# Fitting a nanobody to KaiB

A glutamate projects from a strand of KaiB, the circadian clock protein from Pseudomonadota, placing a negative charge beside a stretch of hydrophobic side chains. This mixed surface is the site for a nanobody (VHH) of 113 residues. All structures and binding effects described here come from a model's predictions, and none has been measured in a laboratory.

Target sequence: MTSDAAVPIPDPGRYKLCLFVTGSTPRSARAIENMQKICDENLHGRYDLEIIDVYENPEATRDLQIIATPTLVKILPEPLRRIIGDLSDKERVLAGLNLAPVGAAHNRSK

Starting nanobody: QVQLQESGGGLVQPGGSLRLSCAASGTSYGLIYMGWYRQAPGKERELVASISNSGRTSYAESVEGRFTISRDNVKNTLYLQMNSLKPEDTAMYYCRDLLSQSWGQGTQVTVSS

In silico complex, binder last:
Amino acid sequence: MTSDAAVPIPDPGRYKLCLFVTGSTPRSARAIENMQKICDENLHGRYDLEIIDVYENPEATRDLQIIATPTLVKILPEPLRRIIGDLSDKERVLAGLNLAPVGAAHNRSK
Amino acid sequence: QVQLQESGGGLVQPGGSLRLSCAASGTSYGLIYMGWYRQAPGKERELVASISNSGRTSYAESVEGRFTISRDNVKNTLYLQMNSLKPEDTAMYYCRDLLSQSWGQGTQVTVSS
């Protein structure tokens, strides 16, 4: 029985996440809401989510290579991952966080 | 380009205390997510503490209750207060900017009688 086909992180500690958004727009609000729901449903309080508004941190987009917003950055557990978009596709977000029950867990390079 | 320089390491007896500092420069966005790592002889480098811009902290189980991470965003300096030190805490300690993935050069902490 191999119910762990997606590689679960055995004891990752807390997830450290940054969500970069642009201003107080409906798109930003939707991304924040989507990410909080995903975290609550899948991480059970073991996460820290920082919301970074690029209007308040304009240098961050250049220096951290944030080329579009919304962008979610998973800092911990390693490795660092970036997920671009409004985060409405829960399966894509979970795959990007290494939480997805996707059969080909290591085939998303590039 | 973030540059990080650690200081404050040294030789200390078991039960003693040290405070490590990490001066950051070359950052335009401040210290958003920072961490302290350590690498003991013959072991993999491990995260021992982290702190976010909002001040949320997290610790490895082996150091919780004994180590405290903090920072001064005016001075762009990260700190690690290490109390009740044990020989197993002997390691090279590194500061890291988690978002840029930049490392400092390390400072040696040695706990022995």

Numbering runs sequentially along each chain and follows no antibody scheme. Residues belong to the nanobody unless marked as the target's or KaiB's. Each candidate is made from the working design, the best so far, and compared with it.

## The CDR loops across the site

Problem: What does Q101T, in CDR3, do to the starting design?

Solution: Predicted affinity decreases. Gln101 rests against target Leu80, whereas the threonine candidate has no reliable pose. A short, branched side chain may be unable to reach that loop residue.

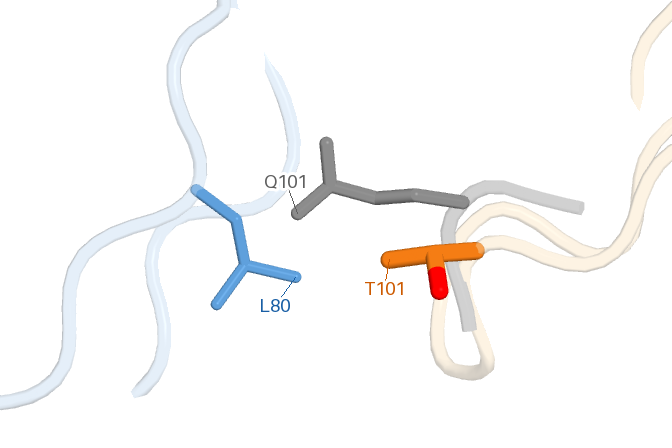
Q101T beside target Leu80, with the old side chain in gray, the new one in orange and target residues in blue. Only one of the repeated predictions is pictured each time, with dashes for its possible hydrogen bonds; the text follows the consensus of the predictions, so the two can differ.

Problem: How does the design respond to Y29L in CDR1, S50R and S54D in CDR2, and S100T in CDR3?

Solution: The set is predicted to be very harmful. Tyr29 lies against KaiB's helical Ala60, Asp63 and Leu64, and Ser54 hydrogen-bonds to target Glu50. Ser50 and Ser100 only graze target Lys16 and Leu64, respectively. The candidate cannot be placed with confidence, but charge repulsion is plausible, since Asp54 would face a glutamate and Arg50 a lysine.

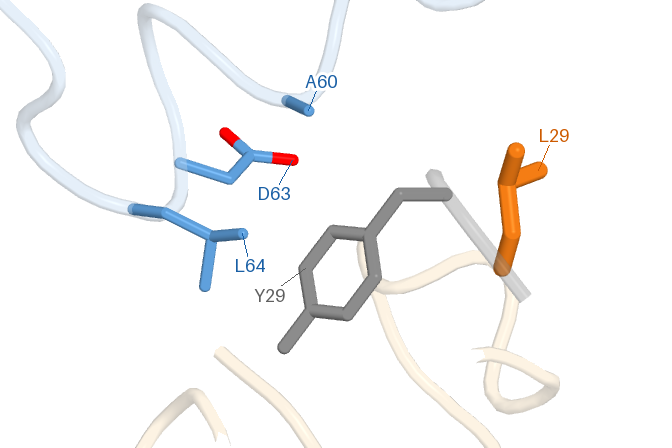
Y29L, overlaid on the working design's pose, with target Ala60, Asp63 and Leu64.

Problem: What if Y29L is combined with R56Q and S58R in CDR2 and L98F in CDR3?

Solution: Predicted affinity falls, and the pose is uncertain. Glutamine cannot keep Arg56's salt bridge to target Asp48, and Arg58 brings a positive charge to where serine skims target Arg14 and Lys16. The packing of Tyr29 on the helix, and of Leu98 on target Ile75 and Leu76, may also suffer. No single cause can be isolated.

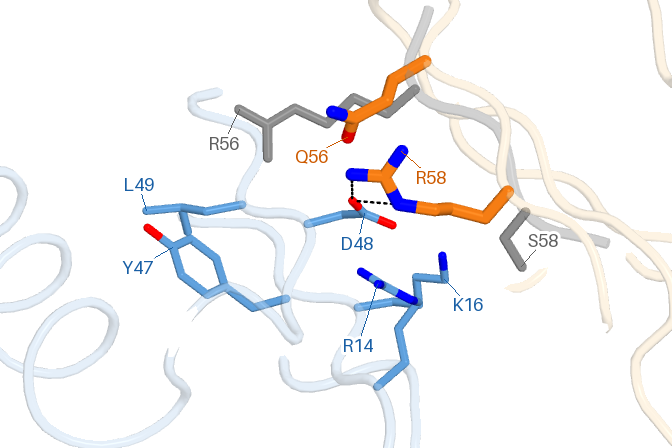
S58R and R56Q near target Arg14, Lys16 and Asp48.

Problem: What follows from S28D, Y29D and Y33F in CDR1, with R96K in CDR3?

Solution: There is a large decrease in predicted affinity, with no dependable pose. Ser28 hydrogen-bonds to target Asp63 and touches target Glu59, so aspartates at 28 and 29 probably meet repulsion. Phe33 lacks the hydroxyl with which Tyr33 bonds to the backbone of target Leu17 and Asp48. Lys96 keeps the charge of Arg96 but may not reproduce its salt bridge to target Glu78.

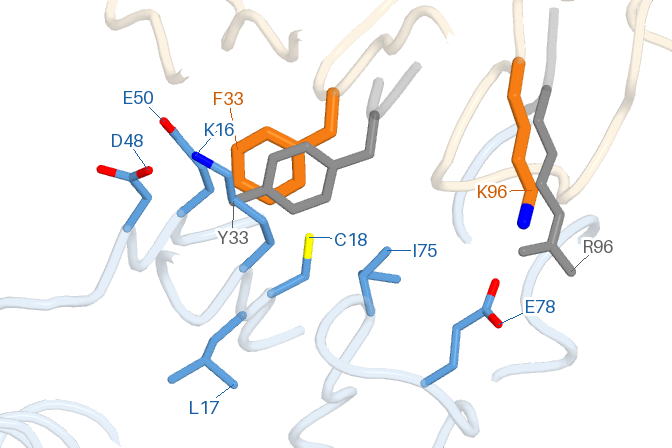
Y33F and R96K with target Lys16, Leu17, Asp48, Glu50, Ile75 and Glu78.

## The strand carrying target Ile75 and Leu76

Problem: How do S58T in CDR2 and L98I in CDR3 affect the design?

Solution: Together they are predicted to be strongly harmful. Ser58 makes only glancing contact with target Arg14 and Lys16, while Leu98 packs against target Ile75 and Leu76. Both replacements branch at the beta carbon, adding bulk near the backbone, but the model offers no trustworthy pose in which to check for crowding.

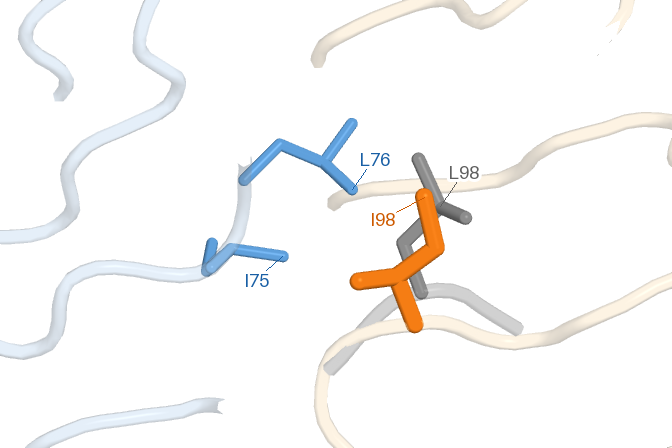
L98I, from the candidate that also carries S58T, beside target Ile75 and Leu76.

Problem: What does L98I do alone?

Solution: Predicted affinity decreases, and the pose is again unresolved. Isoleucine matches leucine in size and hydrophobicity, so shape probably matters against target Ile75 and Leu76. The steeper loss in the previous candidate suggests that S58T adds a cost of its own there.

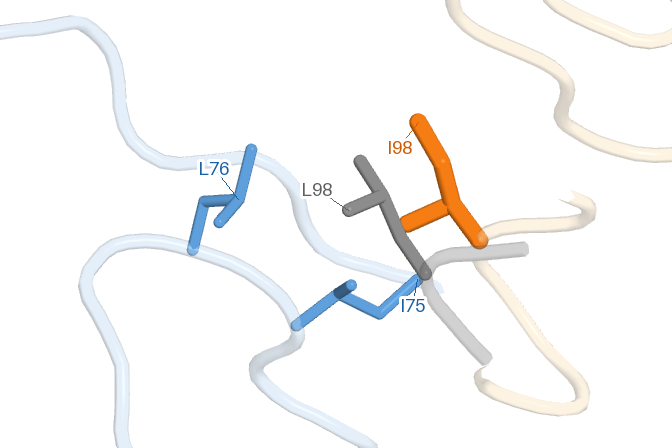
L98I alone, beside target Ile75 and Leu76.

Problem: What comes of Y33I in CDR1, S50L in CDR2, and L98Y and L99I in CDR3?

Solution: Predicted affinity drops sharply. Isoleucine removes the ring with which Tyr33 covers target Lys16, Leu17, Glu50 and Ile75, and Leu50 adds bulk near target Lys16. The CDR3 mutations reshape Leu98 and its neighbour Leu99, which packs on target Cys18, Leu64 and Ile75. Disrupted packing is a reasonable guess, though no clear pose emerges.

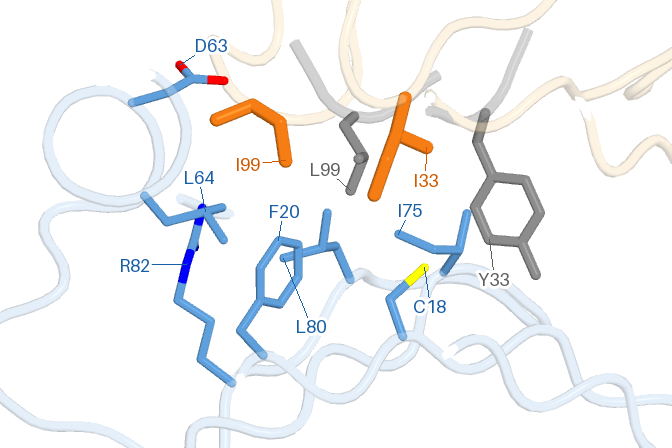
Y33I and L99I with target Cys18, Phe20, Leu64, Ile75 and Leu80.

Problem: How does L98M, in CDR3, compare with the working design?

Solution: Predicted affinity increases greatly. Met98 touches the same target residues as leucine, Ile75 and Leu76. Meanwhile, Tyr33 loses its hydrogen bonds to the target backbone, and framework Tyr37 loses its bond to target Glu78. These contacts do not explain the gain, although a flexible, unbranched side chain may settle onto the strand more easily than leucine or isoleucine. This candidate becomes the working design.

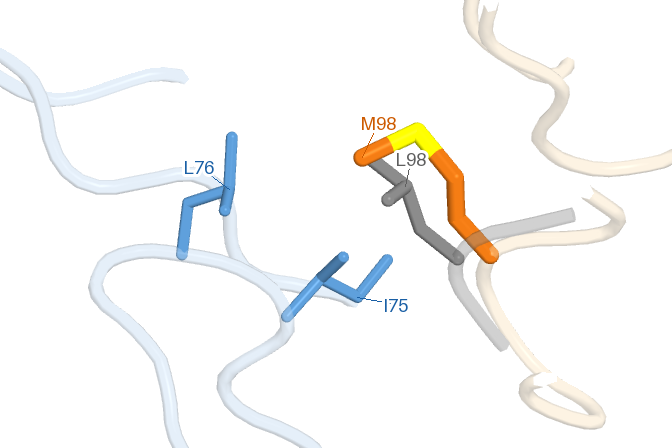
L98M beside target Ile75 and Leu76.

## The charged face around target Glu50

Problem: What is the effect of S54L and S58D, both in CDR2?

Solution: The pair is predicted to be helpful. Leu54 trades serine's side-chain hydrogen bond to target Glu50 for packing and keeps the backbone bond. Asn53 gains a backbone bond to that glutamate, while Ser52 loses some packing on it. Asp58 turns a faint contact with target Lys16 into a salt bridge, which may outweigh its closeness to the like-charged target Asp48. The credit cannot be divided, and both mutations join the working design.

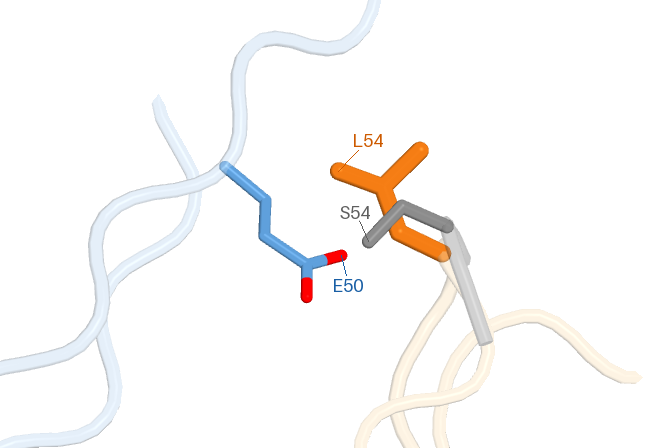
S54L beside target Glu50.

Problem: What happens with S28R in CDR1, L54I and D58F in CDR2, and L99N in CDR3?

Solution: The combination is predicted to do great harm and yields no credible pose. Phe58 forfeits the salt bridge to target Lys16, and Asn99 puts a polar amide where leucine now packs on target Phe20, Leu64 and Ile75. Either could be costly, as could disturbing Ser28's bond to target Asp63 or Leu54's fit on target Glu50.

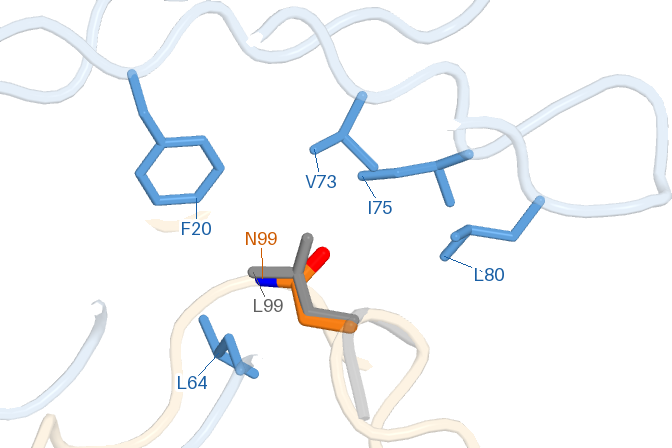
L99N, overlaid on the working design's pose, with target Phe20, Leu64, Val73, Ile75 and Leu80.

Problem: What does the single CDR2 mutation S52N do?

Solution: Predicted affinity decreases steeply. Ser52 hydrogen-bonds to target Glu50, whereas Asn52 merely rests against it. Arg56 also ends up near the like-charged target Arg14. Asparagine can donate hydrogen bonds, but its larger side chain seems to have the wrong geometry here.

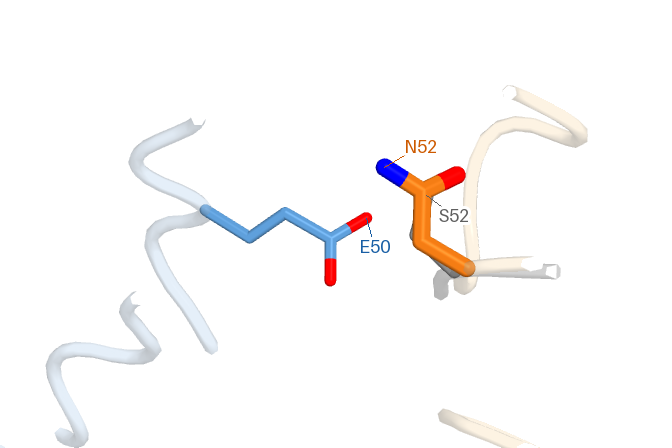
S52N beside target Glu50.

## The patch between KaiB's helix and strands

Problem: How do Y29E and Y33W in CDR1 fare with R96T and L99Y in CDR3?

Solution: A major loss of affinity is predicted, and the pose is indeterminate. Glu29 would bring a negative charge near target Asp63, and Thr96 cannot form the salt bridge to target Glu78. Trp33 may crowd the place where Tyr33 meets target Lys16, Cys18 and Ile75, while Tyr99 may bury a hydroxyl in leucine's nonpolar site. Their separate effects are unknown.

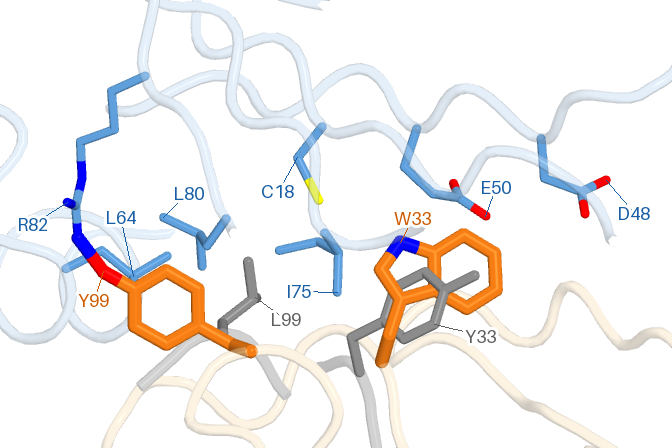
L99Y and Y33W with target Cys18, Glu50, Leu64, Ile75 and Leu80.

Problem: What results from I32F in CDR1, N53I in CDR2, and L99F and Q101E in CDR3?

Solution: Predicted affinity increases. The pose shifts, and where Ile32 only brushes target Ile52 and Asn57, Phe32 lies along target Glu59, Ala60, Asp63 and Leu64. Ile53 keeps asparagine's contacts with target Glu50 and Ile52 and adds target Phe20. Phe99 extends leucine's packing to target Val73 and Leu80. Glu101 stays against target Leu80 and gains a hydrogen bond to its backbone.

Nearby, Leu54 picks up target Ile52, and Tyr29 leaves target Leu64. Fuller coverage of the hydrophobic surface probably drives the gain, though no mutation can claim it alone. All four enter the working design.

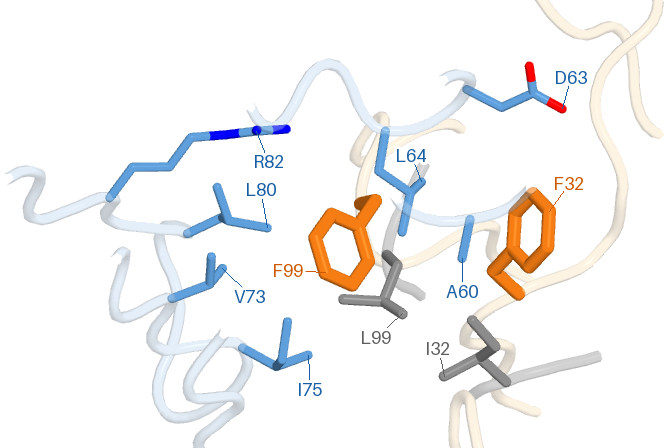
L99F and I32F with target Ala60, Asp63, Leu64, Val73, Ile75 and Leu80.

Problem: How does the design take Y33R in CDR1 and R56S in CDR2?

Solution: These mutations are predicted to be highly harmful, leaving no convincing pose. Arg33 puts a charge where tyrosine packs on target Cys18 and Ile75, and Ser56 gives up arginine's packing and salt bridge with target Asp48. Either change could account for the loss.

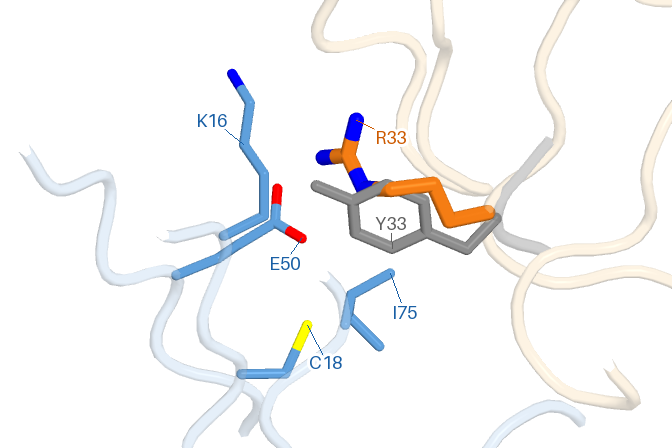
Y33R, overlaid on the working design's pose, with target Lys16, Cys18, Glu50 and Ile75.

Problem: What does F99W, in CDR3, do on its own?

Solution: Predicted affinity goes down. Trp99 keeps phenylalanine's contacts with target Phe20, Leu64, Val73, Ile75 and Leu80, and also reaches target Ile66 and Arg82. The contacts alone do not explain the decrease, though the larger ring may fit less comfortably.

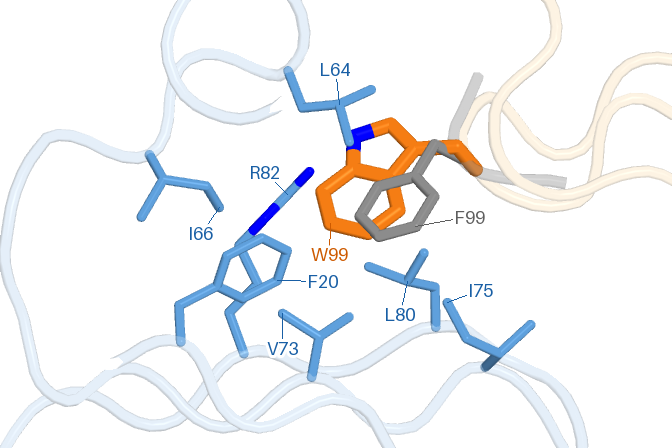
F99W among target Phe20, Leu64, Ile66, Val73, Ile75, Leu80 and Arg82.

Problem: What is the outcome of I53Q in CDR2 with F99I in CDR3?

Solution: The pair is predicted to be harmful. Gln53 retains its contacts with target Glu50 and Ile52 but loses target Phe20. Ile99 gains a backbone hydrogen bond to target Arg82 but no longer reaches target Val73 or Leu80. As the pose shifts, Phe32 leaves target Glu59, Leu54 leaves target Ile52, and Glu101 loses its bond to target Leu80. Thinner packing is the likely cost.

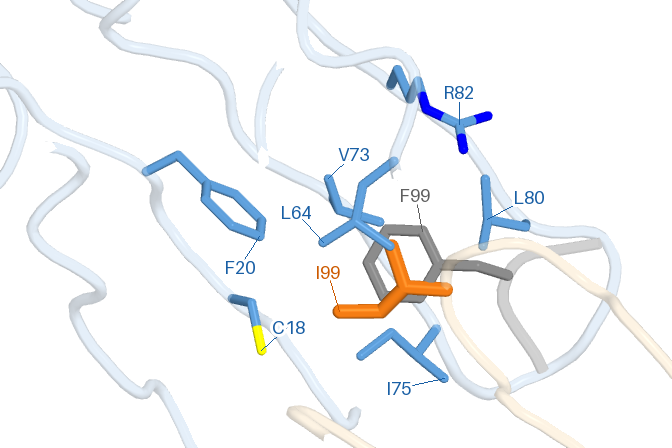
F99I with target Phe20, Leu64, Val73, Ile75, Leu80 and Arg82.

## The whole interface

The best design carries I32F, N53I, S54L, S58D, L98M, L99F and Q101E. Its predicted affinity is far above that of the starting nanobody, and its interface is modelled with confidence.

Final nanobody: QVQLQESGGGLVQPGGSLRLSCAASGTSYGLFYMGWYRQAPGKERELVASISILGRTDYAESVEGRFTISRDNVKNTLYLQMNSLKPEDTAMYYCRDMFSESWGQGTQVTVSS

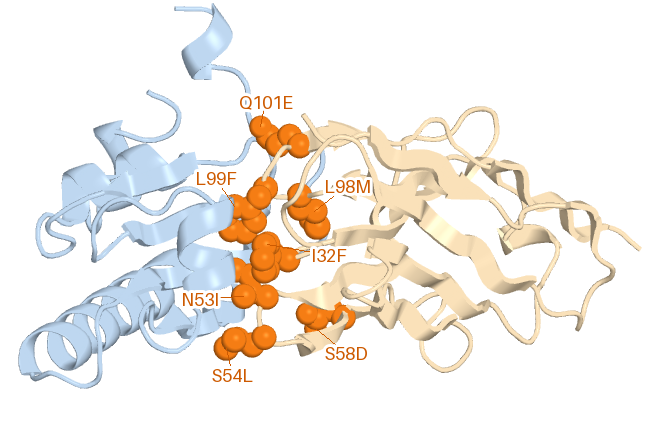
The final complex, with KaiB in pale blue, the nanobody in pale orange and side chains that differ from the start as orange spheres.

The predictions favor hydrophobic side chains of well-matched shape at the centre. The clearest case is flexible Met98 on target Ile75 and Leu76. Phe99 fills the patch around target Phe20, Leu64, Val73, Ile75 and Leu80, with Tyr33 alongside on target Cys18 and Ile75. Phe32 covers the helix, and Ile53 and Leu54 cover target Ile52, although these gains come only from combined mutations.

Around that centre, the predictions favor precise polar partners. Target Glu50 takes hydrogen bonds from the small Ser52 and the backbone at 53 and 54. Arg56, Asp58 and Arg96 pair with target Asp48, Lys16 and Glu78, respectively, and a long side chain at 101 reaches target Leu80.

Single mutations argue against Asn52, Ile98, Trp99 and Thr101. Combined mutations suggest, less firmly, avoiding negative charge near target Asp63, polar side chains on the hydrophobic patch, and the removal of salt bridges.